Designing a minibinder against a TfoX C-terminal domain-containing protein

The target is a TfoX C-terminal domain-containing protein from Bacteroidota.

Target sequence: MGIVGAHNIGKVLELKLNEVGITTLKELKEMGTEKTFLLLYEKNKNTTRATLLSIEGAIQEIRWHNLDEKRVAELREFYDSVVEKRK

Starting binder sequence: GPPPPRFVRALSAVYRDGEIIVRFRVDEVIFTLHLADDGGVRLFREVDGVVEEVDPYEHLDRFAVDGDNVTLHWYDDDGDPVIVRARIQR

Folding the sequences together gives this model.
């Protein structure tokens, strides 16, 4: 069973997640949003904050634009810290 | 609360080979969105001449076509809302 069909994850992101060892929604939930993003970002520095938010939405099983504001703010801060450290 | 959407006018929008192709710029990023008649959606993101395919779910909330007018409800790379307007050249 692949990730295809999870909210906010299509074929392109599925392939990228597979490249970092994540092939099911259960595995994605176990890895968590921040760690998954770090794995993707280390392989491709074009991985964006939109991708980070999409992963969170997939884990919560909702469209990411419906994510709670507090959680979005936490993820934006996380993203900024990752980008700053790796400049 | 979330910021109000920015308004962006597409660089181009054409209907070709069973799909609408909308090209638009948000900041330094050029997006090319393919909206096929069969409901298929593909998205390409370009920065500094490097093009890669990305999932439309990362950016596209919804779209509407009214006659020749296309409106995209979009999110930029930072997750901030954008409204893209285009007129299809048929």

All structures and binding changes described here are computed predictions, not laboratory measurements.

With the starting binder as the template, what does the loop edit Asp55Trp do? It is predicted to diminish binding greatly. The binder's Asp55 rests against the target's Gly10, Val12 and Leu13 and hydrogen-bonds to their backbone. With tryptophan, no reliable bound arrangement emerges. A bulky ring probably cannot stand in for a small group that accepts hydrogen bonds.

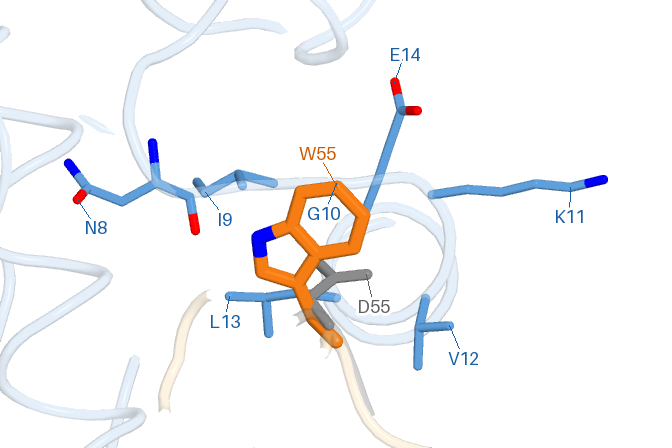
Asp55Trp near target Gly10, Val12 and Leu13, with the old side chain gray, the new one orange and target residues blue. Here and below, any dashes link polar atoms that lie close in one sampled model; only those that persist from model to model count as bonds in the text.

How does Asp55Gln fare at the same spot? This design comes out far behind in the prediction, and its placement on the target is uncertain. Glutamine is both longer than aspartate and uncharged, a combination that may suit this stretch of target backbone poorly.

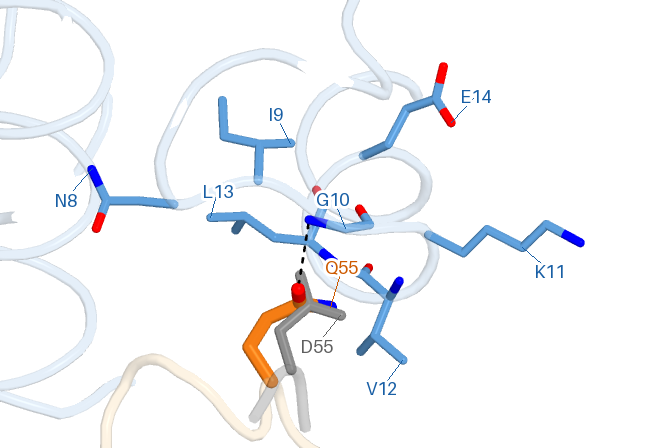
Asp55Gln beside the target segment from Asn8 to Glu14.

What happens with Leu60Phe, further along the binder's loop? Predicted binding is about the same, so the template stays. Either residue hydrogen-bonds to the target's Arg63 through its own backbone, which may be why the choice of side chain matters little.

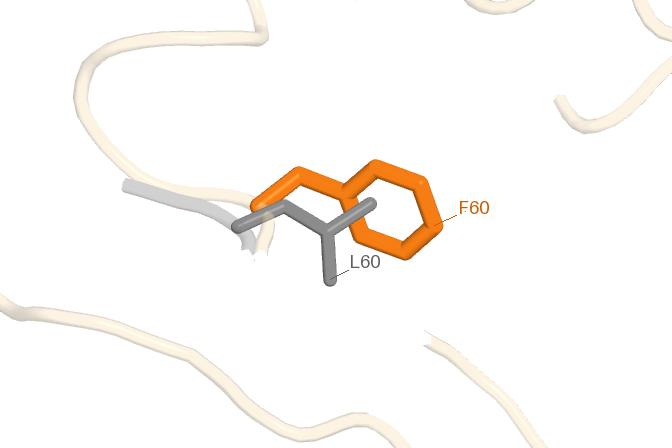
Leu60Phe, with no target residue near enough to be drawn.

Does Gly79Ala, in the binder's ninth strand, make a difference? The prediction puts it level with the template, and it is not kept. Glycine only grazes the target's Leu53, Trp64 and Arg76. Alanine settles against Trp64 and makes a backbone hydrogen bond to Arg76, so a methyl group seems to fit without bringing a clear benefit.

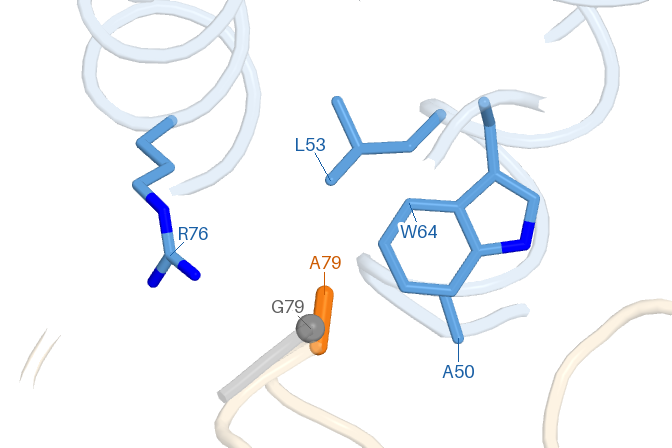
Gly79Ala among target Ala50, Leu53, Trp64 and Arg76.

What about Gly79Tyr together with Gly1Lys, at the binder's amino terminus? The pair is predicted to diminish binding and is dropped. Tyrosine lies against the target's Ala50, Leu53 and Trp64, and binder Glu52 gains a salt bridge to target Lys16. Position 1 has no lasting contact before or after. The added contacts do not explain the loss, and neither edit can be blamed alone.

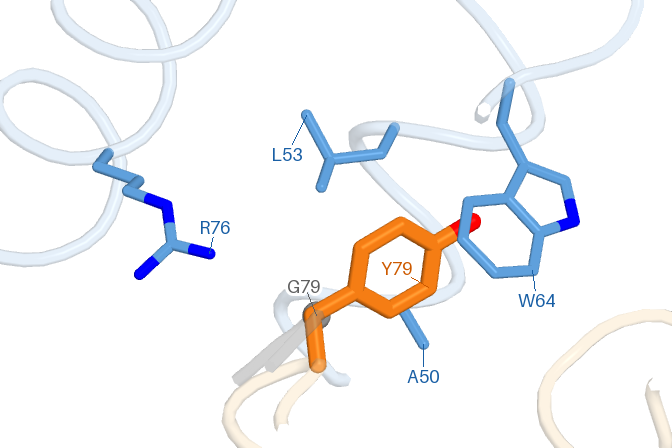
Gly79Tyr with target Ala50, Leu53, Trp64 and Arg76.

Where does Asp61Tyr, in the seventh strand, leave the binder? It comes out ahead in the prediction and becomes the template. Aspartate forms a salt bridge with the target's Arg63 and a hydrogen bond with His65. Tyrosine gives these up and lies against both residues, keeping the backbone hydrogen bond to Arg63. Arginine and histidine have flat faces that suit an aromatic ring, and covering them may be worth more than polar bonds that compete with water. The gain comes even though binder Asp55 loses its hydrogen bond to target Val12, and binder Asp78 its backbone bond to target Arg76.

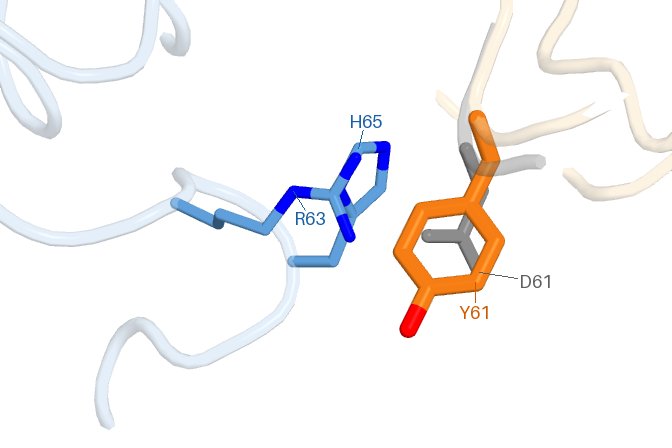
Asp61Tyr next to target Arg63 and His65.

On this template, what follows from Asp55Glu? The edit is predicted to boost binding and is carried forward. Glutamate keeps the hydrogen bonds to the backbone of target Gly10 and Leu13 and restores the one to Val12, though it no longer nestles against that residue. Binder Glu52 also gains a salt bridge to target Lys16. A carboxylate is a good partner for backbone NH groups, and the longer reach may place it better here.

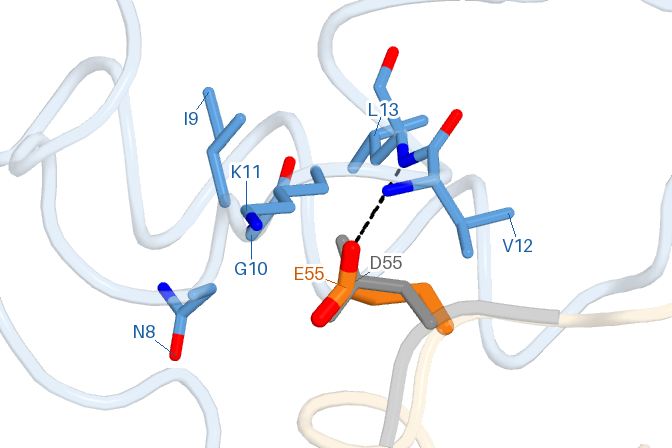
Asp55Glu alongside target Gly10, Val12 and Leu13.

What if the loop takes Glu55Asn and Glu58Asp at once? The design comes out ahead in the prediction, and both edits enter the template. Binder Asn55 hydrogen-bonds to the backbone of target Asn8 and Gly10, where glutamate reaches Gly10, Val12 and Leu13, and it still leans on Leu13. Binder Asp58 keeps glutamate's contact with target Ala50 and Thr51, including the hydrogen bond to Thr51, and adds a bond to Ser54. Binder Tyr57 loses contact with target Ile9. Shorter side chains may seat the loop better, but the credit cannot be divided between them.

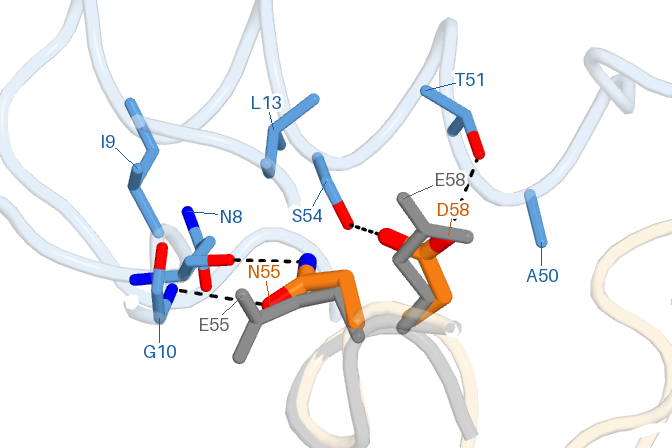
Glu55Asn and Glu58Asp with target Asn8, Gly10, Leu13, Ala50, Thr51 and Ser54.

How does the binder respond to Gly1Tyr at the start of its chain? It falls behind in the prediction, so glycine stays. Both residues merely brush the target's Glu69, and the contacts offer no explanation.

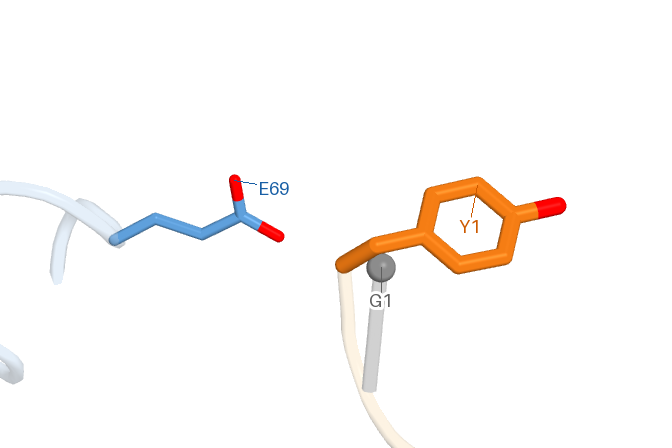
Gly1Tyr near target Glu69.

What comes of pairing Val50Ala, in the sixth strand, with Tyr57Phe in the loop? Predicted binding hardly moves, and neither edit is kept. Binder position 50 has no stable contact with the target in either form. Phe57, like tyrosine, sits against target Asn8 and Gly10 and hydrogen-bonds through its backbone to Trp64. Binder Asp78 regains its backbone bond to target Arg76, to no evident advantage.

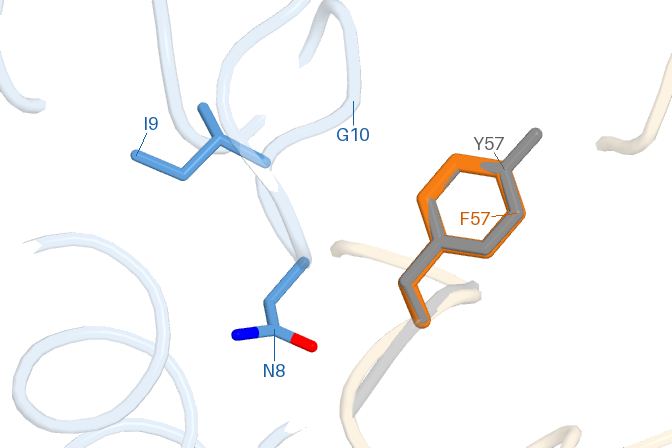
Tyr57Phe beside target Asn8, Ile9 and Gly10.

And Asn69Asp, which adds a negative charge to the binder's eighth strand? It ties roughly with the template in the prediction and is set aside. Neither residue steadily engages the target, although the backbone bond from binder Asp78 to target Arg76 appears here too.

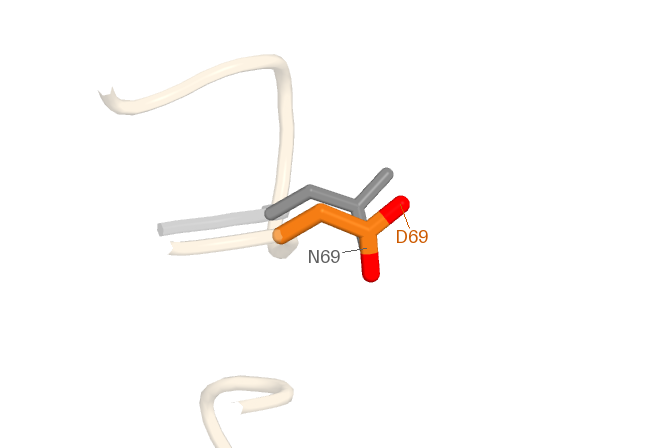
Asn69Asp, with no target residue within drawing distance.

How do Val47His, in the fifth strand, and Tyr57Phe do together? They leave predicted binding essentially unchanged, and the template stands. Binder position 47 makes no persistent contact as valine or histidine, while Phe57 preserves tyrosine's interactions with target Asn8, Gly10 and Trp64.

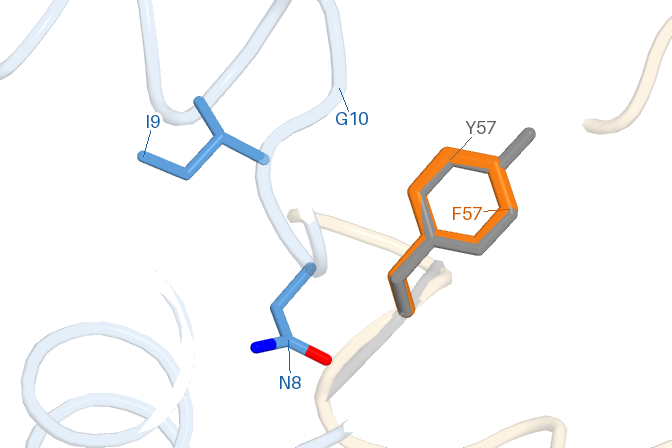
Tyr57Phe with the target loop from Asn8 to Gly10.

What does Tyr57Phe do alone? It comes out about even in the prediction, so tyrosine remains. The ring still meets target Asn8 and Gly10, and the backbone bond to Trp64 holds. Because only the hydroxyl is removed, this design suggests that the group contributes little.

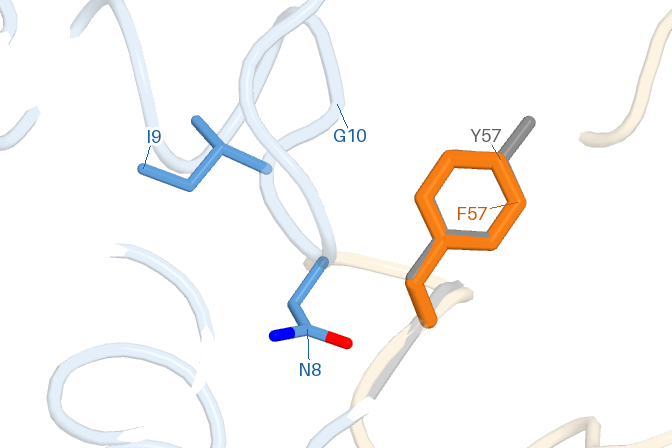
Tyr57Phe and the neighboring target residues Asn8, Ile9 and Gly10.

What is the effect of Asp78Asn, which removes a charge from another binder loop? Binding is predicted to stay much as it is, and the edit is not adopted. Asparagine remains against the target's Arg49 but loses the salt bridge, while the backbones of binder Asn78 and Gly79 gain hydrogen bonds to target Arg76. These may compensate, or the salt bridge may be worth little to begin with.

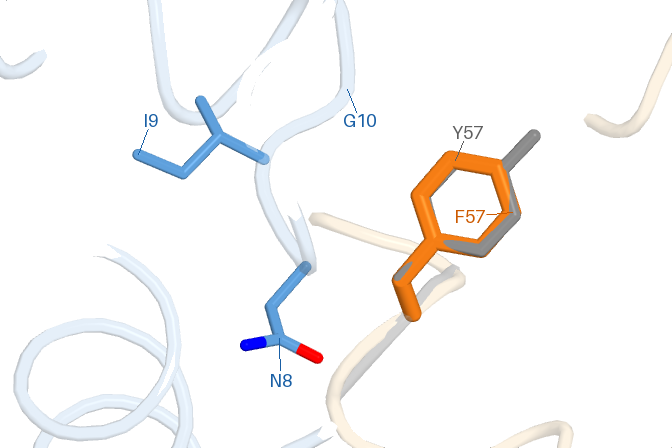
Tyr57Phe near target Asn8, Ile9 and Gly10.



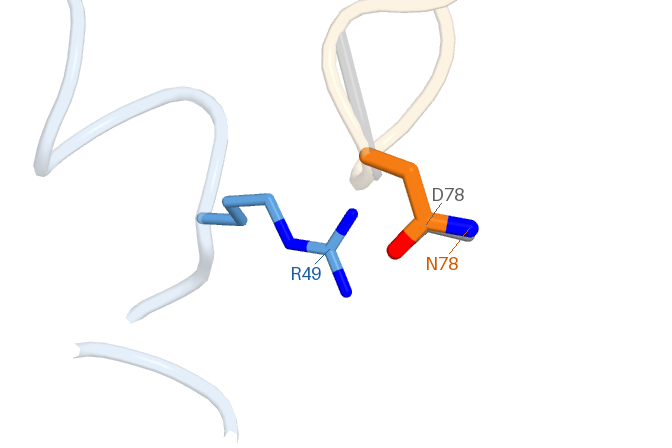
Asp78Asn next to target Arg49.

Back in the ninth strand, how does Gly79His compare? It is predicted to diminish binding sharply and is discarded. The template's glycine only skims target Ala50, Leu53 and Trp64. Histidine presses against Leu53 and Trp64, and both it and binder Asp78 make backbone hydrogen bonds to target Arg76. Fitting a sizable ring against this hydrophobic patch may cost more than the new contacts return.

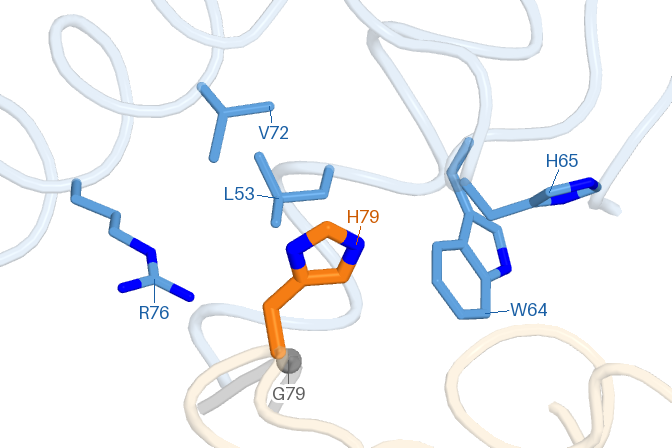
Gly79His among target Leu53, Trp64, His65 and Arg76.

What about a hydrophobic side chain there, with Gly79Ile? This design lands far behind in the prediction. In place of glycine's light contact with target Ala50, Leu53 and Trp64, there is no dependable complex to inspect. Crowding by the branched side chain is a plausible cause.

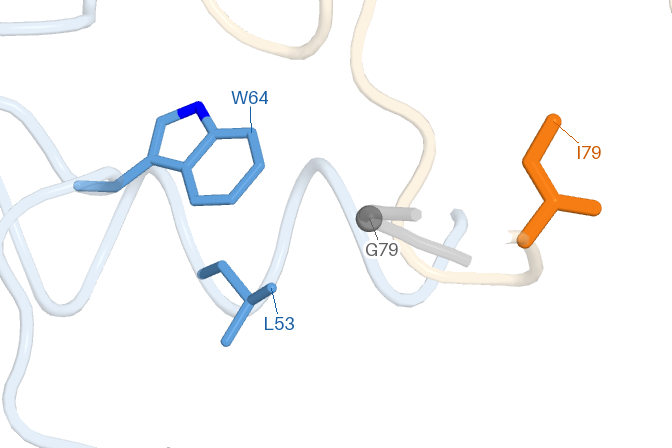
Gly79Ile laid onto the template's pose, near target Leu53 and Trp64.

Finally, what of Tyr57Phe with Val70Leu in the eighth strand, a design tried on this same template just before Asp78Asn? It is about level in the prediction and is not kept. Binder position 70 has no lasting target contact either way, Phe57 retains its contacts with target Asn8, Gly10 and Trp64, and binder Asp78 gains the backbone bond to target Arg76.

The best design overall carries Asp55Asn, Glu58Asp and Asp61Tyr relative to the start. It comes out far ahead of the starting binder in the prediction, with a confidently modelled interface.

Final binder sequence: GPPPPRFVRALSAVYRDGEIIVRFRVDEVIFTLHLADDGGVRLFREVDGVVEEVNPYDHLYRFAVDGDNVTLHWYDDDGDPVIVRARIQR

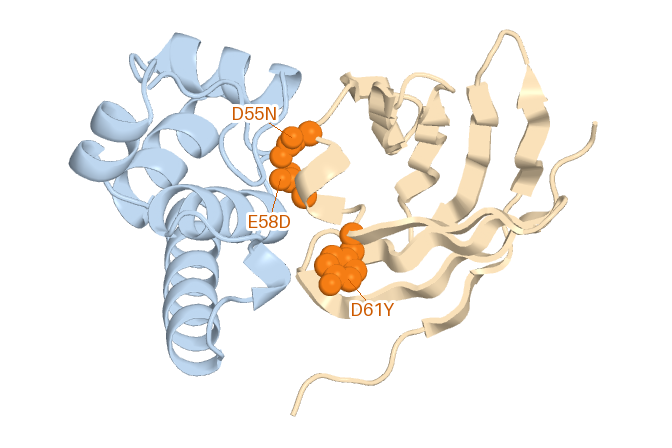
The whole final complex, with the target pale blue, the binder pale orange and the side chains that differ from the start as orange spheres.

What, then, does this target want from a binder? The predictions favor a hydrogen-bond acceptor at binder position 55, facing the target backbone around Gly10. Aspartate serves, glutamate does better, and asparagine paired with Asp58, which reaches target Thr51 and Ser54, does best. They favor tyrosine at binder position 61, against target Arg63 and His65, and accept tyrosine or phenylalanine at 57.

Around these, binder Glu52 pairs with target Lys16 and Asn44, binder Glu53 meets target Val12, binder Tyr75 covers target Trp64 and His65, and binder Asp77 and Asp78 hold the target stretch from Thr48 to Ala50, with the charge at 78 apparently optional. The predictions argue against tryptophan or glutamine at binder position 55 and tyrosine at position 1, and for keeping position 79 as small as glycine or alanine.